The target is the ethanolamine utilization protein EutQ.

Target sequence: MTGVTVTKPSYSAAEDRDFGPAKIEHRTAGTALSKLGTYFMVFQEDFYSDPWQLQYEESIFVIKGQLRIREGDKVTVGDPGDLVVLPKGVIVEYGGDIGTEVVLSITPVNWRDEI

Starting antibody Fv, with heavy (HC) and light (LC) chains each numbered sequentially: VH: DVQLQESGPSLVKPSQTLSLTCSVTGDLIKVLYLSWIRKFPGNRLEYMGYVLVLGSTSYNPSLKSRISITRDTSKNQYYLDLNSVTTEDTATYYCANHTGEYWGQGTLVTVSA VL: DIVLTQSPATLSVTPGNSVSLSCRASQSVGSELHWYQQKSHESPRLLIKYAKRRMSGIPSRFRGRGRGTRFRLSINSVETEDFGMYFCQQSKEFPRTFGGGTKLEIK

Modelled complex:
Amino acid sequence: MTGVTVTKPSYSAAEDRDFGPAKIEHRTAGTALSKLGTYFMVFQEDFYSDPWQLQYEESIFVIKGQLRIREGDKVTVGDPGDLVVLPKGVIVEYGGDIGTEVVLSITPVNWRDEI
Amino acid sequence: DVQLQESGPSLVKPSQTLSLTCSVTGDLIKVLYLSWIRKFPGNRLEYMGYVLVLGSTSYNPSLKSRISITRDTSKNQYYLDLNSVTTEDTATYYCANHTGEYWGQGTLVTVSA
Amino acid sequence: DIVLTQSPATLSVTPGNSVSLSCRASQSVGSELHWYQQKSHESPRLLIKYAKRRMSGIPSRFRGRGRGTRFRLSINSVETEDFGMYFCQQSKEFPRTFGGGTKLEIK
């Protein structure tokens, strides 16, 4: 039985991976959550990720900096305190100023098992 | 891998509509939107526009209302229609995926009376 | 539209020597400048995206650099397979635009 738990930032070189211009950490990995996944991202470069079609619903809360989500030729900007909402199926590129930090959550976190 | 292939007529008369098809086979996730690019004699490249797999489009303003890019997802085919062509539309036409990583082989279309 | 100006228009080189190709943008494109190679009778091949990020399978003798309005593609120790046309392309603003190209030919 698992109860309320706390996960701490690690950004371990062995566990962390790049996501386009950003370093990403799955902060709910190994927890009791089976549907909701929460990730933290730090943008380290100022280019956009390759286009990706979301296989899940996603929300992104901007901690600091400026997040930019590009849909074709349209850019949606997220400033600190904003919540950016991405429905399943949208085709987007992720970008932001160097040093931008966000927390994002997706459901279902096990989307890879469905494909 | 994914493969793109253009098809259509190689000769079109002025004032007619140039119509081309891009057929996509293989790993379809590699084509989230499909672009049409043309190369004029003299090696000038022009980005004509794109269609997202979900249907929305963006067109180069230089082509105004002459261009239409559409798709049939059941056939994995994408279409370019260019209306009211002139000899200035003579070019090699390419389709390419969203990252520019995969291109068709190109098809030369000559506009001549 | 963002105009990309490539220079020189033609570059003659003996295999084994190194070259640098230039692309200048009419306004800043940040890092959204990409390089393509097109050999005779072939489709364009993406070499470098976002100014300096080499595509998989592209030899390390190809190196891109630059930011803003000034960009370069270097080819160290040119090989015979490298001859052809080179185009820069920007994706900062729609429509995406291409430079006029640099022809790399054997001296």

All structures and changes in binding described here were computed, and none was checked by experiment.

## Mutant 1

HC Y50→R + HC V53→S, both in CDR-H2, had a negative predicted effect. HC Y50 had rested against target G72 and hydrogen-bonded to the backbone of D73, while HC V53 only grazed target I91. The mutant could not be placed reliably on the target, leaving the cause unclear. The starting design remained the running best.

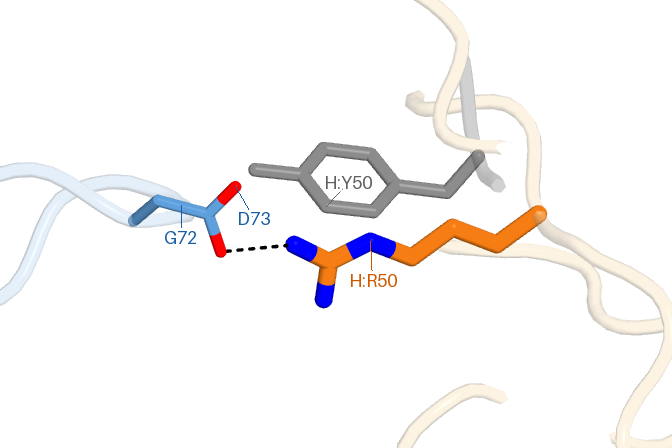
HC Y50→R near target G72 and D73, with the old side chain gray, the new one orange and target residues blue. Each close-up shows one of several predicted models, with close polar atoms joined by dashes; only those that persist from model to model count as bonds in the text.

## Mutant 2

With HC Y33→A + LC S31→G, the antibody was expected to be a much weaker binder. HC Y33, in CDR-H1, had packed against target P51, whereas LC S31 just brushed target D46 and F47. Losing the ring is the likelier cause, but the substitutions came together and the mutant's pose was uncertain.

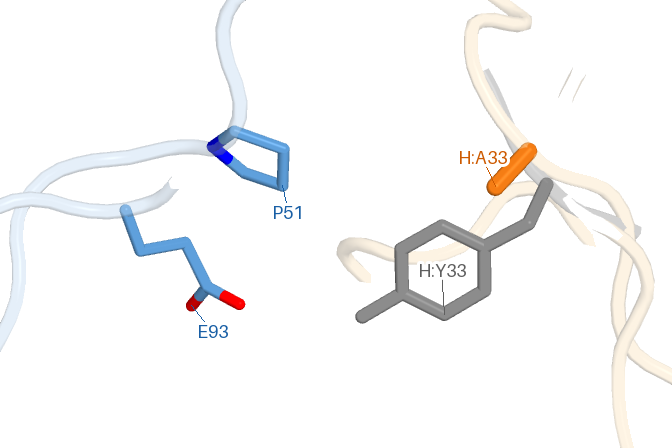
HC Y33→A with target P51 and E93.

## Mutant 3

The predicted effect of HC L54→N + LC F94→Y was positive. HC position 54, in CDR-H2, gave up its contact with target I91, but HC Y33 and HC L52 now packed there instead. Either ring at LC position 94 lay against target D73. Repacking around the hydrophobic I91 may explain the gain, though neither substitution can be credited alone. This mutant became the running best.

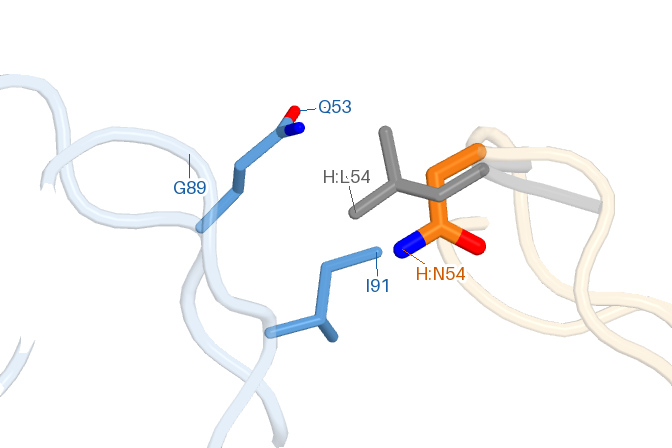
HC L54→N with target Q53, G89 and I91.

## Mutant 4

HC H98→R, in CDR-H3, was expected to give a stronger binder. In the running best, histidine had only skimmed target P51 and E93. The longer, positive arginine packed against P51, formed a salt bridge with E93 and hydrogen-bonded to the backbone of target G72. These gains apparently outweighed repulsion from target R70, now close to both HC R98 and LC R96. The substitution was carried forward.

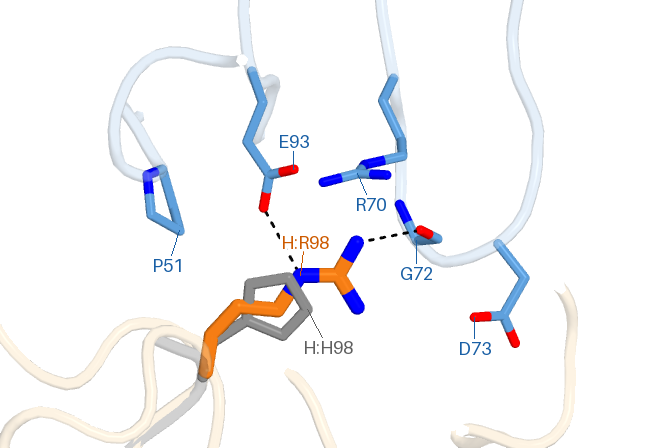
HC H98→R among target P51, R70, G72, D73 and E93.

## Mutant 5

LC S91→T, in CDR-L3, was predicted to be neutral. Both residues hydrogen-bonded to target R70 through their own backbone, so the extra methyl group probably mattered little. Serine was retained.

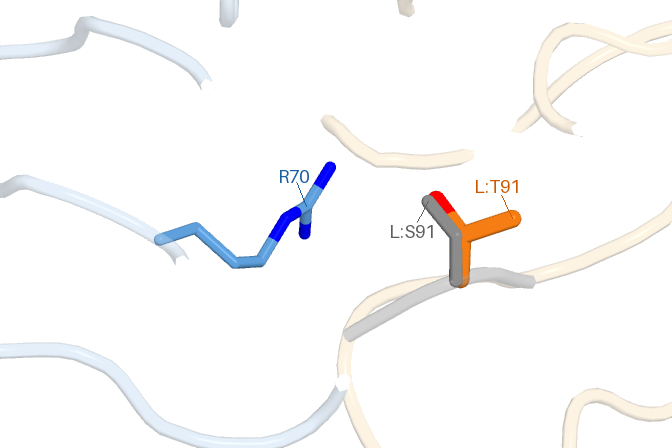
LC S91→T beside target R70.

## Mutant 6

For HC Y33→F, the predicted effect was negative. Phenylalanine preserved the packing against target P51, G72 and I91 but lacked tyrosine's hydrogen bond to the G72 backbone. Since only a hydroxyl was removed, that bond appears to be valuable, and tyrosine stayed.

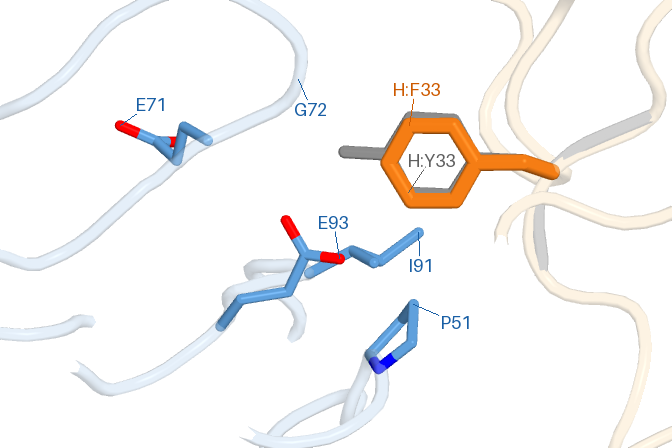
HC Y33→F with target P51, E71, G72, I91 and E93.

## Mutant 7

HC S56→K left predicted binding essentially unchanged. Neither residue at this CDR-H2 position made lasting contact with the target, so the new charge seemingly had no partner. The running best stayed the same.

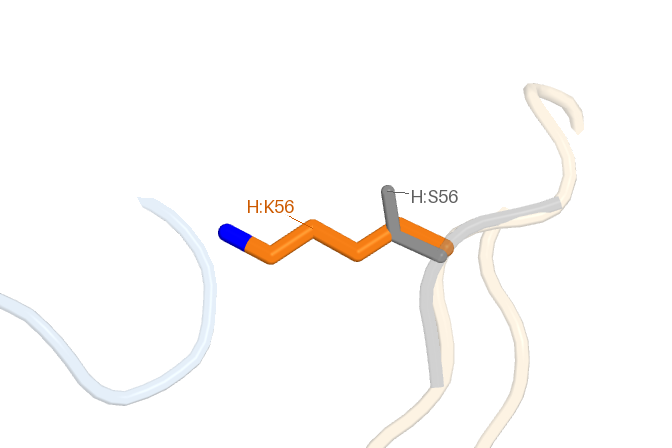
HC S56→K, with no target residue near enough to draw.

## Mutant 8

Combining HC I29→L + HC L52→T + HC S56→K + LC Y94→F gave what was expected to be a stronger binder. HC positions 29 and 56 had no persistent target contact before or after, and the restored LC F94 still lay against target D73. The smaller HC T52 largely withdrew from target I91.

Meanwhile, HC N54 packed against I91 and hydrogen-bonded to target Q53 and the G89 backbone, although HC Y50 lost its bond to the D73 backbone. Threonine may have let the loop settle so that the asparagine could engage, but its role was not isolated. All four substitutions entered the running best.

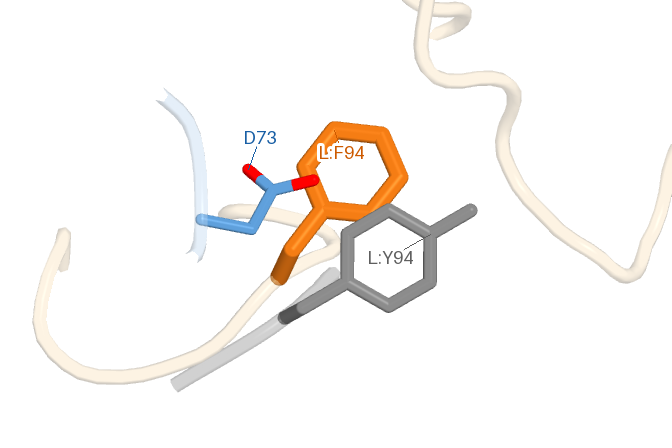
LC Y94→F beside target D73.

## Mutant 9

HC S58→A + HC R98→Y + LC S31→T + LC Y50→K had a strongly negative predicted effect. HC Y98 kept the packing but lost the links to target E93 and the G72 backbone, and HC A58 could no longer hydrogen-bond to target D73. LC T31 still bonded to target D46. In CDR-L2, LC K50 replaced a hydrogen bond to target R70 with a nearby like charge, while LC R53 lost its salt bridge to target E45. Several losses probably added up, despite some new backbone bonds.

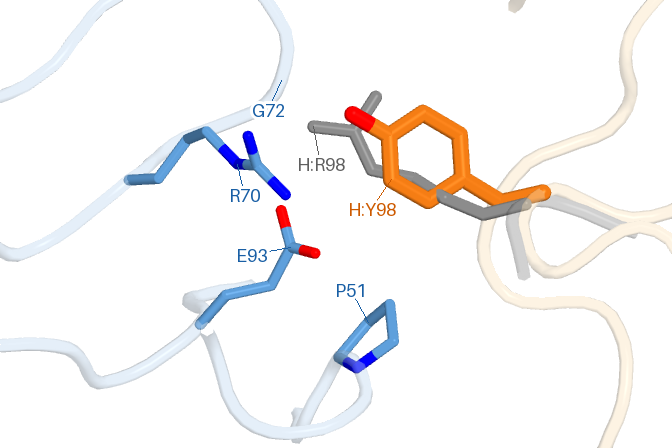
HC R98→Y with target P51, R70, G72 and E93.

## Mutant 10

A much weaker binder was expected from HC R98→F + LC E32→Q + LC Y50→L + LC F94→Y. HC F98 retained only the contact with target P51. LC E32 and LC Y50 had both packed against target Y48 and held R70, by a salt bridge and a hydrogen bond respectively, but their replacements packed only against target F47. LC Y94 stayed against target D73. Leaving the charged R70 and E93 without these partners was plausibly costly.

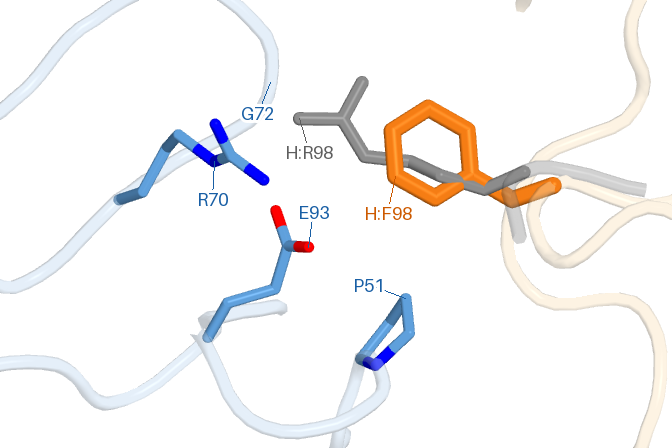
HC R98→F with target P51, R70, G72 and E93.

## Mutant 11

HC T52→L + HC R98→H restored two starting residues, and the predicted effect was strongly negative. Leucine packed against target I91 again, but HC N54 lost its hydrogen bond to target Q53. Histidine kept the contact with target P51 without bonding to E93 or G72. The recovered packing apparently could not replace these polar links.

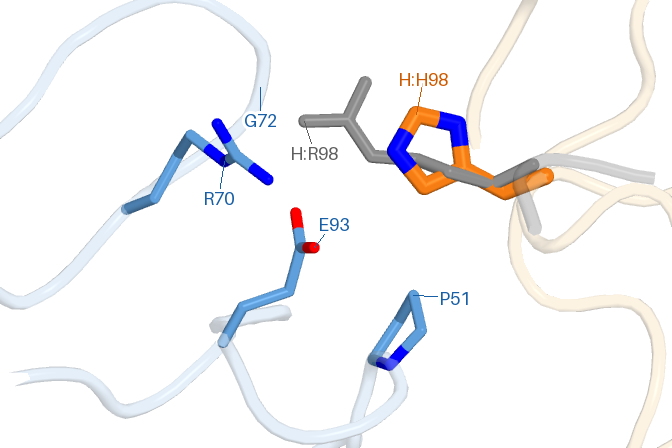
HC R98→H with target P51, R70, G72 and E93.

## Mutant 12

The mutant carrying HC Y33→K + HC S58→T was expected to be a far weaker binder. It gave up the ring that covered target P51, G72 and I91 and altered the serine that bonded to target D73. A flexible, charged lysine may suit that largely nonpolar patch poorly, but no dependable pose emerged to support this.

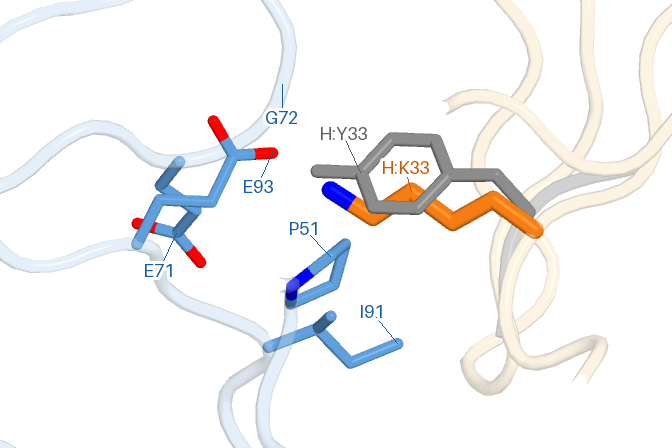
HC Y33→K, overlaid on the earlier design's pose, with target P51, E71, G72, I91 and E93.

## Mutant 13

Pairing HC Y33→F + HC R98→Y produced a negative predicted effect. HC F33 again lacked the hydrogen bond to target G72, and HC Y98 could not form the salt bridge with target E93. This time, however, HC Y98 did bond to the G72 backbone, which may have limited the damage.

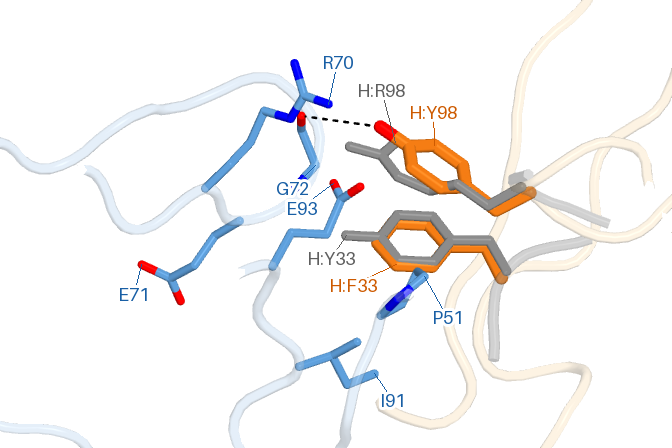
HC R98→Y and HC Y33→F with target P51, R70, E71, G72, I91 and E93.

## Mutant 14

For HC Y33→H + LC Y50→M + LC R53→I + LC F94→H, the predicted effect was strongly negative. The original residues had engaged both the target's P51 patch and its E45, F47, Y48, R70 and D73. Isoleucine cannot reproduce the salt bridge from LC R53 to E45, but with the pose unresolved, the loss could not be traced to one substitution.

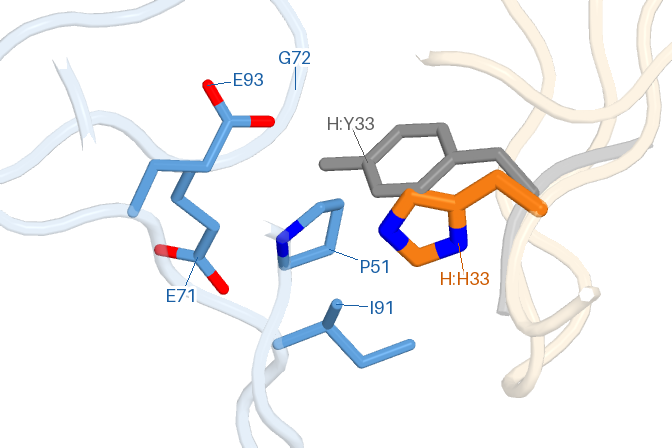
HC Y33→H, overlaid on the earlier design's pose, with target P51, E71, G72, I91 and E93.

## Mutant 15

HC R98→Q alone was expected to yield a much weaker binder. Glutamine still packed against target P51, but lost the salt bridge to E93 and the hydrogen bond to G72. Packing by HC Y33, Y50 and N54 also diminished. A polar side chain thus seems insufficient here without arginine's reach and charge.

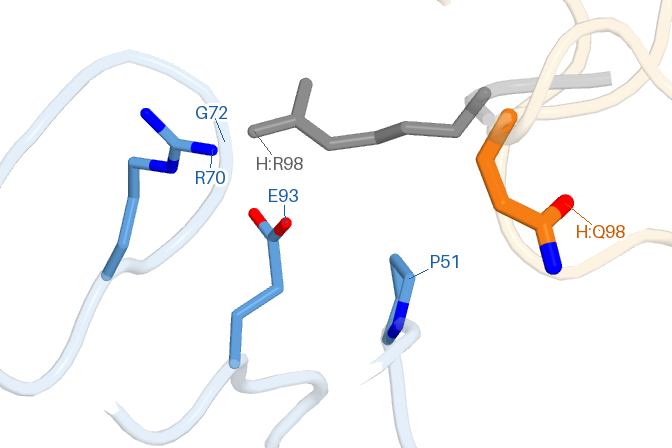
HC R98→Q with target P51, R70, G72 and E93.

## Mutant 16

LC S31→Y, in CDR-L1, made little predicted difference. Serine's hydrogen bond to the backbone of target D46 gave way to ring packing against that residue, and framework LC R67 lost its salt bridge to it. The changes may have offset one another, and serine was kept.

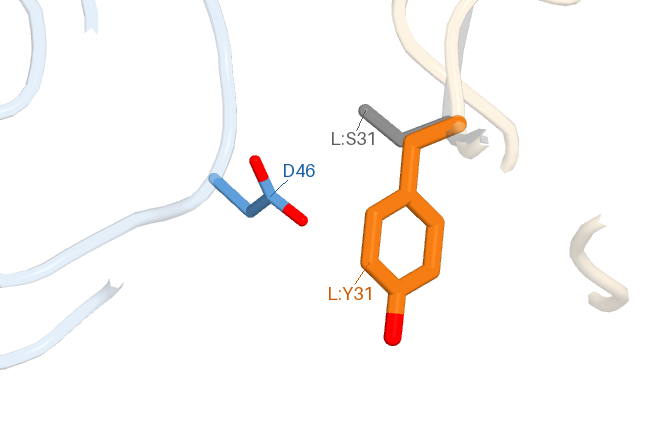
LC S31→Y beside target D46.

## Mutant 17

HC Y33→R + LC E32→D + LC R53→G + LC F94→Y was expected to be a far weaker binder. The substitutions removed the ring over target P51, shortened the acid paired with target R70, deleted the partner of target E45 and added a hydroxyl near target D73. The resulting pose was too uncertain to show which mattered most.

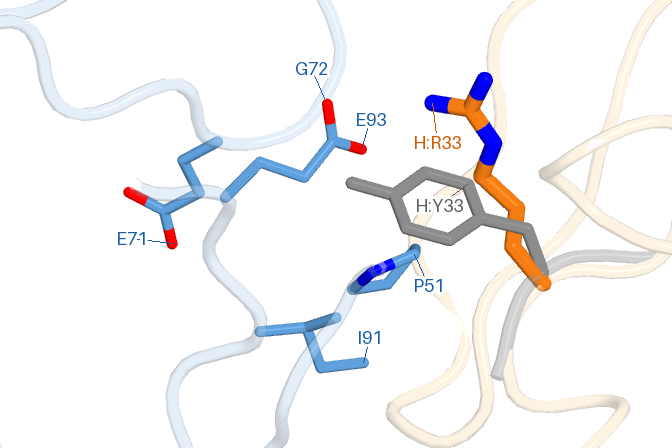
HC Y33→R, overlaid on the earlier design's pose, with target P51, E71, G72, I91 and E93.

## What the predictions favor

Mutant 8 was the overall best, with a confidently modelled interface, and was expected to be a much stronger binder than the starting design. It carried HC I29→L + HC L52→T + HC L54→N + HC S56→K + HC H98→R, and its light chain ended up unchanged.

Final sequences: VH: DVQLQESGPSLVKPSQTLSLTCSVTGDLLKVLYLSWIRKFPGNRLEYMGYVTVNGKTSYNPSLKSRISITRDTSKNQYYLDLNSVTTEDTATYYCANRTGEYWGQGTLVTVSA VL: DIVLTQSPATLSVTPGNSVSLSCRASQSVGSELHWYQQKSHESPRLLIKYAKRRMSGIPSRFRGRGRGTRFRLSINSVETEDFGMYFCQQSKEFPRTFGGGTKLEIK

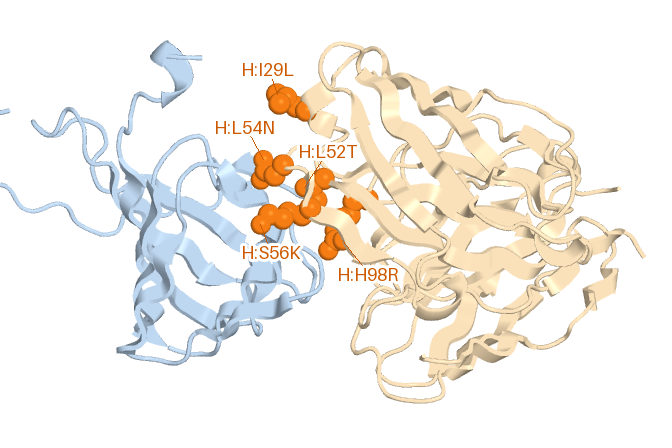
The whole final complex, with the target pale blue, the binder pale orange and side chains that differ from the start as orange spheres.

The predictions most clearly favor arginine at HC 98, pairing with target E93, and tyrosine at HC 33, covering target P51 and I91. Both also hydrogen-bond to the target G72 backbone, and single substitutions support each choice.

Evidence elsewhere comes from combined substitutions or modelled contacts alone. It favors hydrophobic HC L32 against target P51, W52 and I91, and a small HC T52 alongside an HC N54 that bonds to target Q53 and G89. Target D73 takes hydroxyls from HC Y50 and HC S58 and a ring at LC 94. Target Y48 and R70 suit aromatic LC Y50 and acidic LC E32, while the acidic target residues E45 and D50 pair with basic LC R53 and LC K49.

HC 56, LC 31 and LC 91 tolerated the replacements tried. The predictions argue against replacing HC Y33 or HC R98, even with similar side chains, and against stripping away the polar partners of target R70 and E45.